Designing a minibinder against a bacterial DUF4437 protein

A tryptophan, flanked by an isoleucine and a proline, sits in a loop near the end of the target, a bacterial DUF4437 domain-containing protein. Its broad aromatic ring is the landmark of the site explored here with a 71-residue minibinder. All structures and binding outcomes below come from computation, and none has been measured in an experiment.

Target sequence: MSPISRSERLIAGVALTLALAAPAAGEPEPRNIIRPAVEHAWTRQSPDVPLRYTVLWGDRDRDGGVGELVTMPPGFDSRLHAHSGDYHGVLISGTWVHIDAQGRGGDTPLLPGSYVRQAGAEMHIDRCISKEPCVLFTFQYARSDVIWPSATK

Starting binder: MLKLSVKAASELAQALMRISAERGRDVPKDPTAITEEELAKLPEEVQELMRERAPDGNYTIYFSEVNDLVK

Modelled complex:
Amino acid sequence: MSPISRSERLIAGVALTLALAAPAAGEPEPRNIIRPAVEHAWTRQSPDVPLRYTVLWGDRDRDGGVGELVTMPPGFDSRLHAHSGDYHGVLISGTWVHIDAQGRGGDTPLLPGSYVRQAGAEMHIDRCISKEPCVLFTFQYARSDVIWPSATK
Amino acid sequence: MLKLSVKAASELAQALMRISAERGRDVPKDPTAITEEELAKLPEEVQELMRERAPDGNYTIYFSEVNDLVK
């Protein structure tokens, strides 16, 4: 009976936990989540879009609700786009401009604590106008998607 | 080359979606022909752009290129 056996159990437990980092499909999400900011796992939106996101809960590929943090680098301009569903956004840091389909918001810098509700299927633009990155909390009931102006022949 | 304010470009994009739907399409064609009546309902900035590009009155716009028109 020694400190070594306790250390070995803790090390083994940590290693086993790391081996199970990805849950199997269909497992329920935990009802309680506490995640310090340094532990967020950031994913790039795509090679050509310098947005990064981290999923807080839900599944980006399924309807049913998804909560995320989204980071826009300084000077980011989303260009005109839409989403299939409504989203709610709250600015955590940076200075954000959200321009809706009626052109409202272009002259209104949004400071941390600011809120936007954006209707699905409507074109809008998001810009980060601060020197530091813009970080948003977003929630939407529908899956996370982007609809660009694109055409049929 | 003329560019559009974000407001005018947003209104143009929404109008092309609406016109496409009225014509029985889910997504606009490239190019979309715009009638004089349809053009008259668009922001003045869009009307000026279209008349500059098509002085003969044959107005067309590419939905896929709307983002390139933004200031």

Each mutant is made from, and compared with, the best design so far, called the baseline. Mutations always refer to the binder. The first baseline is the starting design, which cannot be placed on the target with confidence.

Problem 1. What does reversing a charge in a binder loop with Lys29Glu do?

Solution. Expected binding is about the same, and the baseline stays. Lys29 has no reliable contacts to compare, and Glu29 finds no lasting partner on the target, which suggests that the sign of this charge matters little.

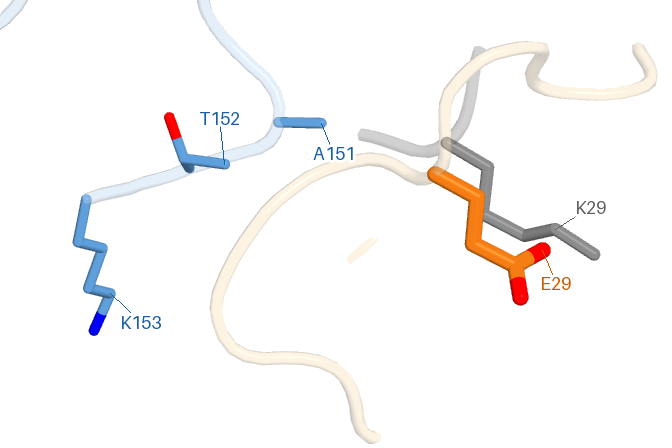
Lys29Glu is shown with the old side chain in gray, the new one in orange, and target residues Ala151, Thr152 and Lys153 in blue. Here and below, any dashes link polar atoms that lie close in one sampled model; the description keeps to bonds found in a majority of the models.

Problem 2. Lys7Asn puts a short, neutral amide in the first helix. How does the mutant fare?

Solution. It is expected to be a weaker binder and is dropped. Neither design docks reliably, so contacts cannot explain the loss. The shorter reach of asparagine, or its poorer fit to a helix, may contribute.

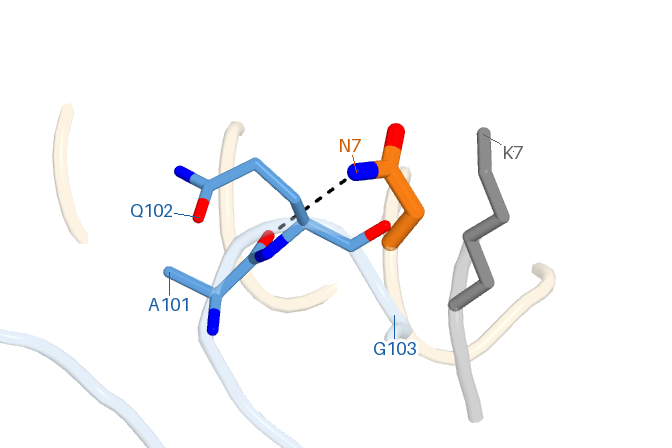
Lys7Asn is shown with target residues Ala101, Gln102 and Gly103.

Problem 3. What happens when Glu11Asn removes a negative charge one turn along that helix?

Solution. Predicted binding hardly moves, so Glu11 stays. With either the acid or the amide, the binder's position on the target is uncertain.

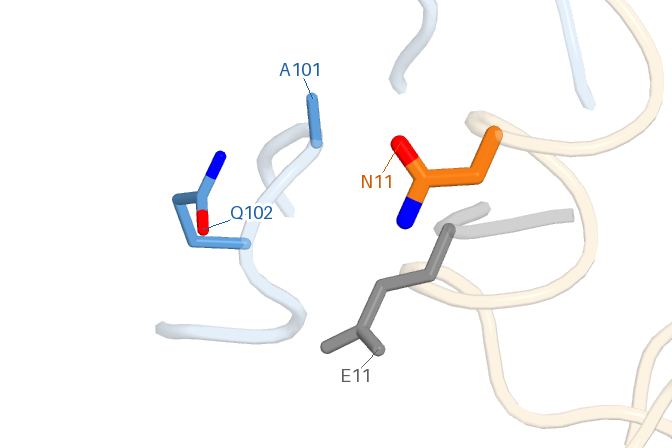
Glu11Asn appears with target residues Ala101 and Gln102.

Problem 4. In the fourth helix, Asn67Leu trades an amide for a hydrophobic group of similar size. What follows?

Solution. A weaker binder is expected, and the mutation is discarded. There is no dependable docking before or after. Leucine generally suits helices, so the loss hints that asparagine offers something else, perhaps hydrogen bonding.

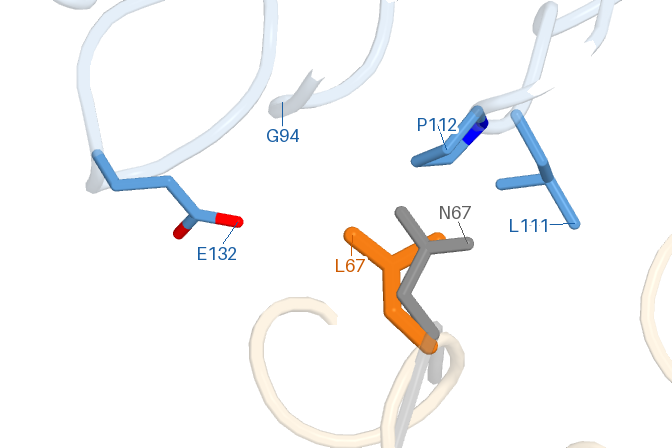
Asn67Leu is shown with target residues Gly94, Leu111, Pro112 and Glu132, the old binder laid onto the new pose.

Problem 5. Glu11Gln removes the first-helix charge while preserving side-chain length. Does that matter?

Solution. The mutant is expected to bind about as well as the baseline and does not replace it. Its placement remains unresolved. Together with Glu11Asn, this suggests that position 11 tolerates different polar residues.

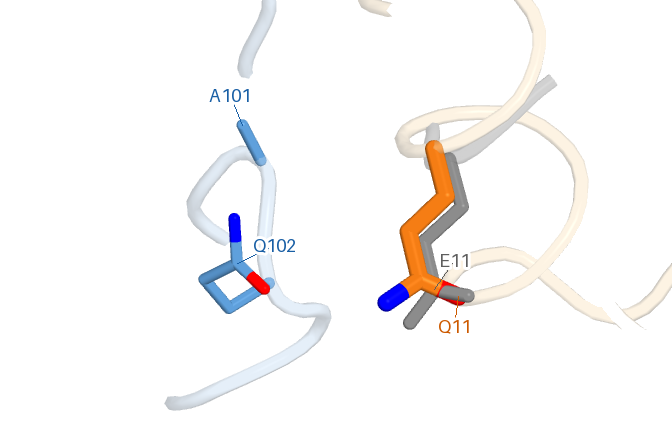
Glu11Gln appears with target residues Ala101 and Gln102.

Problem 6. What is the effect of Asn67Val, which puts a compact, branched hydrophobic residue in the fourth helix?

Solution. This mutant is expected to be a weaker binder and is set aside. No trustworthy contacts are available, but valine, like leucine, cannot make side-chain hydrogen bonds.

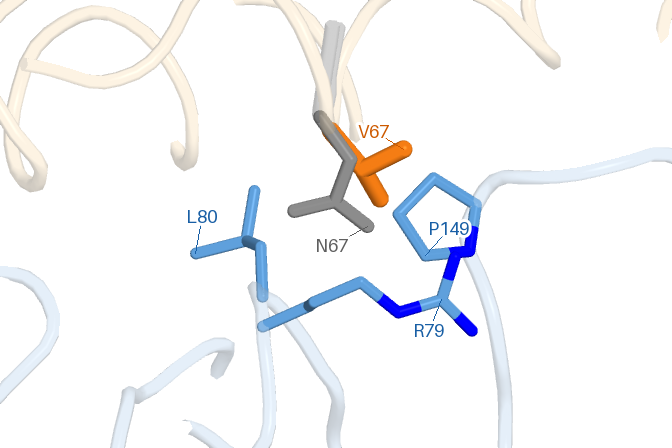
Asn67Val is shown with target residues Arg79, Leu80 and Pro149.

Problem 7. Leu2Pro stiffens the loop at the start of the binder. How does it compare?

Solution. No real change in binding is expected, and Leu2 remains. Neither version settles into a clear position on the target, so there are no contacts to interpret.

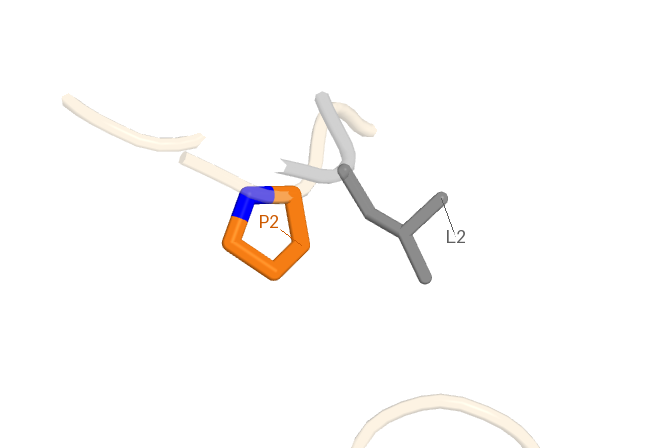
Leu2Pro is shown with no target residue close enough to draw.

Problem 8. Asn67Gln keeps the fourth-helix amide but extends it by one carbon. What is the result?

Solution. The prediction is a weaker binder, so Asn67 stays. Docking is again uncertain. Since leucine, valine and glutamine all lose ground, the position may need both the polarity and the short reach of asparagine.

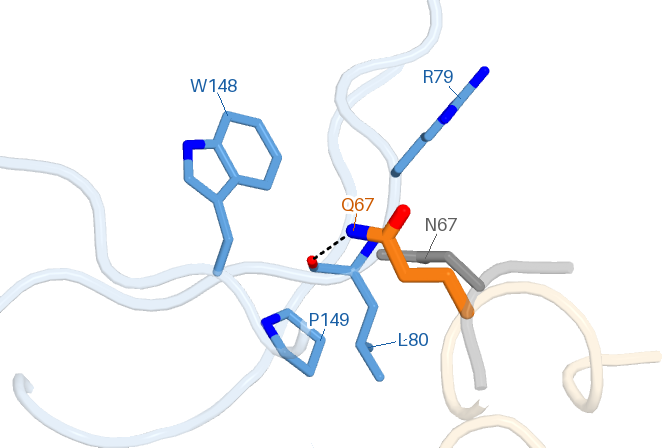
Asn67Gln appears with target residues Arg79, Leu80, Trp148 and Pro149.

Problem 9. What comes of replacing an aromatic ring in the fourth helix through Phe63Val?

Solution. The mutant is expected to be a weaker binder and is not kept. Without a reliable complex the cause is a guess, but valine offers much less hydrophobic surface and favors helices less.

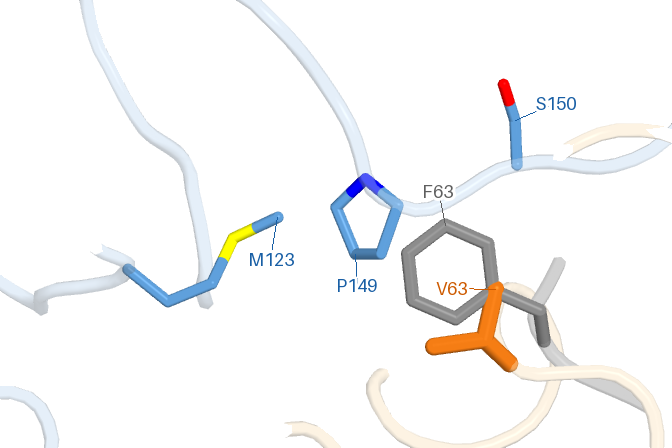
Phe63Val is shown with target residues Met123, Pro149 and Ser150.

Problem 10. Ser10Asn enlarges one first-helix residue, Glu11Asp shortens its neighbor, and Phe63Met swaps the fourth-helix ring for a flexible chain. What do they do together?

Solution. They are expected to give a weaker binder, and all are dropped. Neither design has a dependable placement, and the loss cannot be assigned to any single mutation.

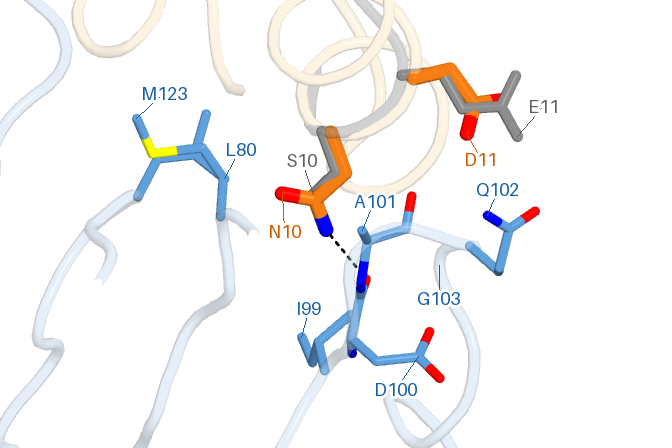
Ser10Asn and Glu11Asp appear with target residues including Leu80, Ala101, Gln102 and Met123.

Problem 11. Pro28Tyr replaces a rigid loop residue with an aromatic one bearing a hydroxyl. How does this mutant do?

Solution. It is expected to be a stronger binder and becomes the baseline. Where the proline design had no clear placement, this one docks, with Tyr28 hydrogen bonding to the backbone of target Trp148 and resting against target Lys153. Tyrosine plausibly suits this target loop because it carries a polar tip on a long ring that can also pack. Freeing the binder's backbone from proline may help as well.

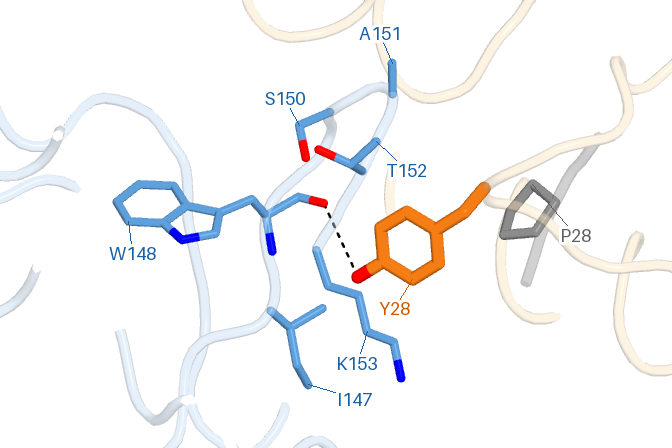
Pro28Tyr is shown with target residues including Ile147, Trp148 and Lys153, the old binder laid onto the new pose.

Problem 12. Val6Trp and Ala13Ile in the first helix, with Phe63Trp in the fourth, all add hydrophobic bulk. What is the outcome?

Solution. A far weaker binder is expected, and the baseline stands. In the baseline, Val6 lies against target Ile99, Gly103 and Ile125, Ala13 against target Met123 and Pro149, and Phe63 against target Trp148 and Pro149. The mutant no longer docks convincingly. Larger groups probably crowd surfaces that already meet, though this mutant cannot show which mutation is responsible.

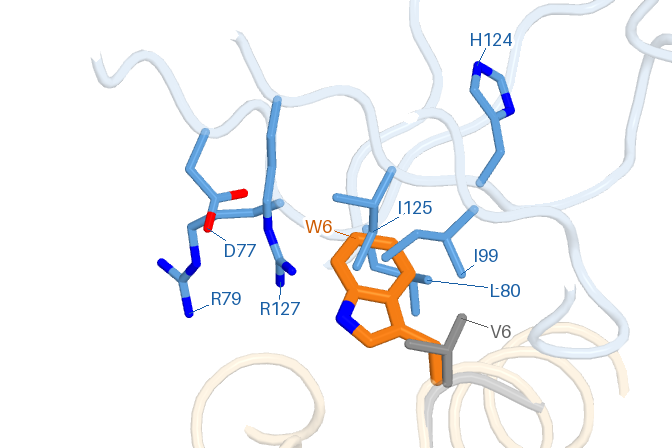
Val6Trp is shown with target residues including Leu80, Ile99 and Ile125, the mutant laid onto the earlier design's pose.

Problem 13. Ser10Ala removes a hydroxyl from the first helix. What difference does it make?

Solution. The mutant is expected to be a far stronger binder, and Ala10 joins Tyr28 in the baseline. Alanine nestles against target Ala101 and Met123, just as serine did, while binder Val6 loses its contact with target Gly103. The contacts alone therefore do not explain the gain. A likely reason is that burying a hydroxyl against nonpolar side chains is costly, whereas a methyl group suits them and also steadies the helix.

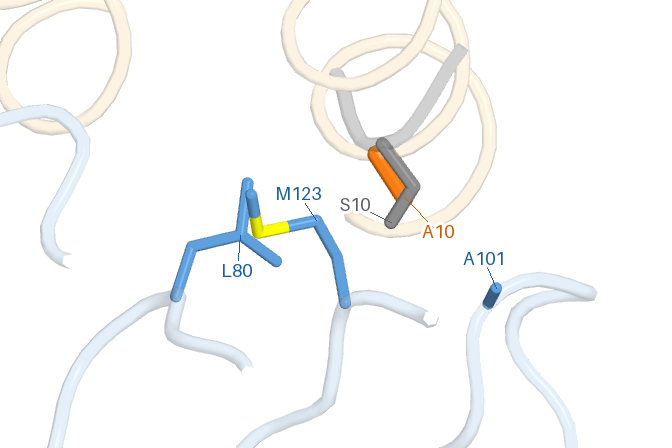
Ser10Ala appears with target residues Leu80, Ala101 and Met123.

Problem 14. What does Lys71Glu, a charge reversal at the binder's last residue, do?

Solution. It is expected to make a weaker binder, so Lys71 stays. Neither side chain holds a persistent contact with the target, and binder Asn67 even gains a hydrogen bond to the backbone of target Pro149. The contacts leave this loss unexplained.

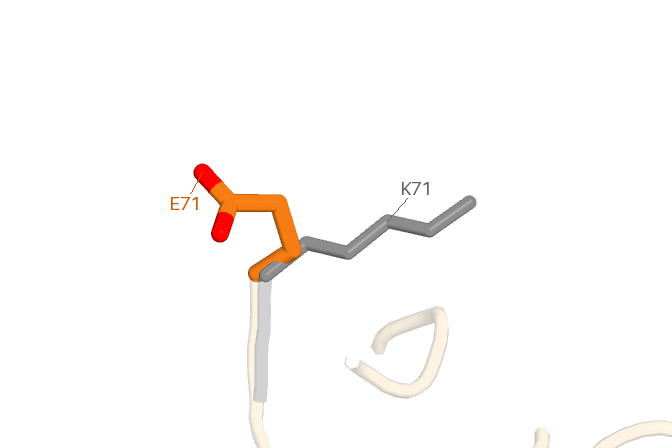
Lys71Glu is shown with no target residue within drawing range.

Problem 15. How does Phe63Trp fare on its own, enlarging the ring in the fourth helix?

Solution. The expectation is a far weaker binder, and the mutation is rejected. In this baseline, Phe63 fits among target Met123, Ile147, Trp148 and Pro149, but with tryptophan the binder loses its defined placement. The larger ring is probably too bulky for that hydrophobic patch, which may also account for some of the loss in Problem 12.

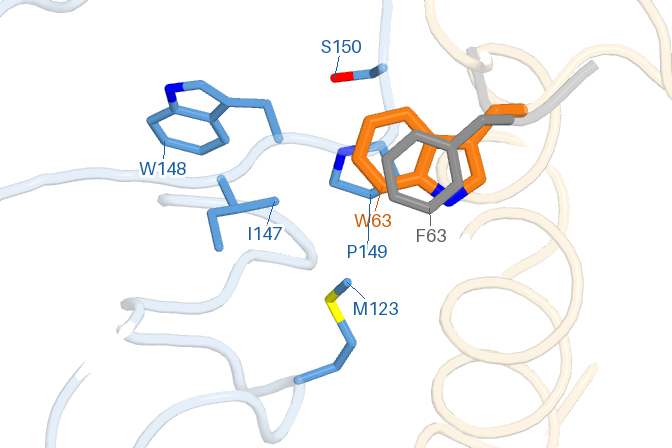
Phe63Trp appears with target residues Met123, Ile147, Trp148, Pro149 and Ser150.

Problem 16. What does Phe63Val do now that the baseline carries Ala10 and Tyr28?

Solution. This mutant is expected to be a far weaker binder, and Phe63 is retained. The ring's packing against target Met123 and the Trp148 loop gives way to an uncertain docking. Valine seems too small to span the patch, so phenylalanine's size and shape appear to matter beyond hydrophobicity alone.

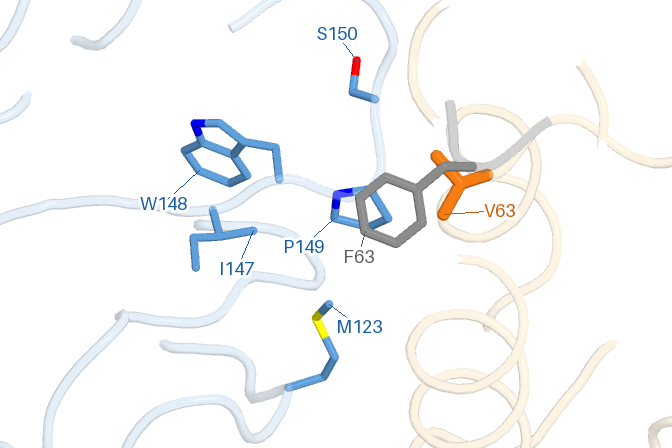
Phe63Val appears with target residues Met123, Ile147, Trp148, Pro149 and Ser150.

Problem 17. Val27Leu lengthens a loop side chain, Thr60Pro constrains the second strand, and Ser64Gly removes a side chain from the fourth helix. What is their combined effect?

Solution. A far stronger binder is expected, and all three enter the baseline. Val27 had no lasting target contact, while Leu27 just grazes target Ile147. Position 60 has no regular partner as either threonine or proline. Ser64 leaned on target Ser150 and Ala151, whereas Gly64 forms a hydrogen bond from its backbone to that of Ala151. Binder Tyr28 also gains packing against target Trp148. Glycine may let the backbones draw closer, and proline may help set the local shape, but no mutation can take the credit alone.

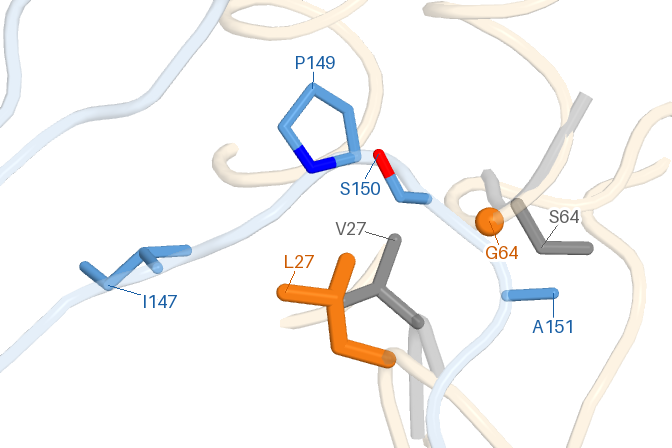
Ser64Gly and Val27Leu are shown with target residues Ile147, Pro149, Ser150 and Ala151.

Problem 18. Glu65His replaces an acid in the fourth helix with a mostly neutral ring. What happens?

Solution. The mutant is expected to be a far weaker binder and is discarded. Glu65 only brushes target Pro149, yet the histidine version cannot be placed reliably. So light a contact does not explain so large a loss, and glutamate may instead support the binder's own structure.

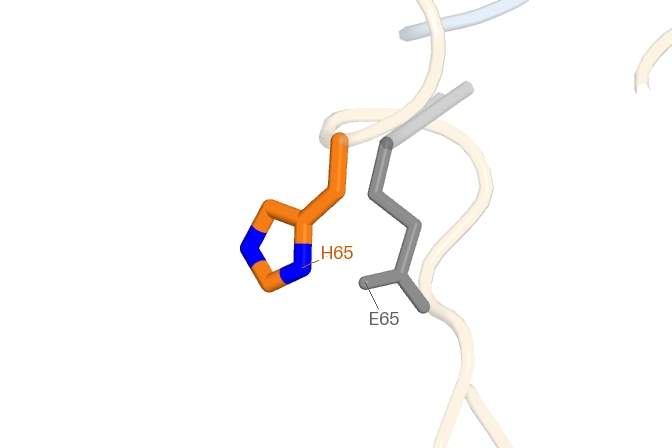
Glu65His is shown with no target residue near enough to include.

Problem 19. What follows when Ala40Glu adds a negative charge to the second helix?

Solution. Expected binding is essentially unchanged, and the baseline keeps Ala40. Neither residue engages the target consistently, as fits a position outside the interface.

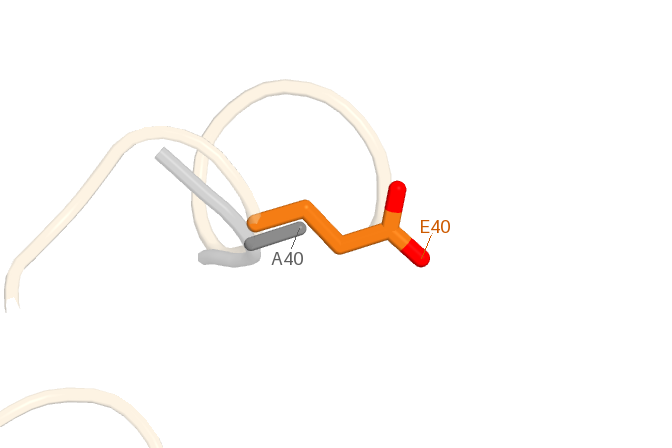
Ala40Glu is shown with no target residue close enough to draw.

The best design overall carries Ser10Ala, Val27Leu, Pro28Tyr, Thr60Pro and Ser64Gly. It is expected to be a far stronger binder than the starting design, and its interface is predicted with confidence.

Final binder: MLKLSVKAAAELAQALMRISAERGRDLYKDPTAITEEELAKLPEEVQELMRERAPDGNYPIYFGEVNDLVK

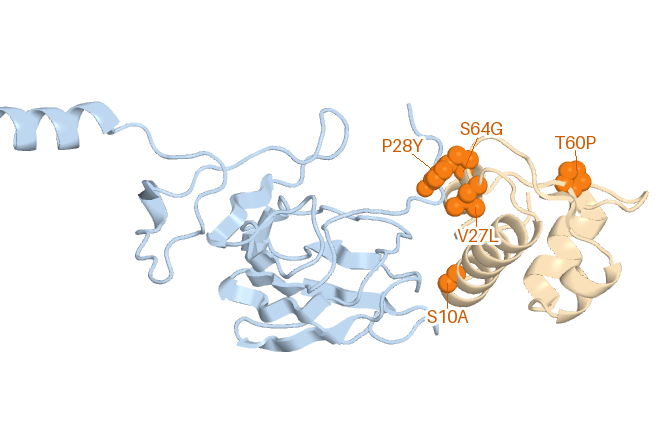
The whole final complex is shown with the target in pale blue, the binder in pale orange, and the side chains that differ from the start as orange spheres.

Against this target, the predictions favor a helix with small nonpolar residues facing the surface around target Met123. Binder Ala10 meets target Ala101 and Met123, and does much better there than serine. Binder Ala13 also touches Met123, and binder Val6 lies on target Ile125. Longer side chains border them: binder Lys7 rests on target Gln102, binder Met17 on target Ala121 and Ile147, and binder Gln14 on target Glu122 and Met123, with a hydrogen bond to the methionine's backbone. The roles of Gln14 and Met17 rest on the modelled structure alone.

At the target's Trp148 loop, the predictions favor close packing together with hydrogen bonds to the backbone. In the binder, that means phenylalanine at 63 to bridge target Met123 and the loop, tyrosine at 28 to bond with Trp148, and possibly glycine at 64, tested only in combination, to pair with target Ala151. Asparagine is preferred at binder position 67, where its side chain and backbone together form hydrogen bonds with target Arg79, Leu80, Pro149 and Ser150. Beside it, binder Asp68 makes a salt bridge with target Arg79.

The predictions argue against a larger or smaller residue at binder position 63, added bulk at 6, 13 and 63 together, and a hydrophobic or longer residue at 67. They also favor keeping binder Lys7, Glu65 and Lys71, although the last two have little or no target contact. The single mutations tried at binder positions 2, 11, 29 and 40 make little predicted difference.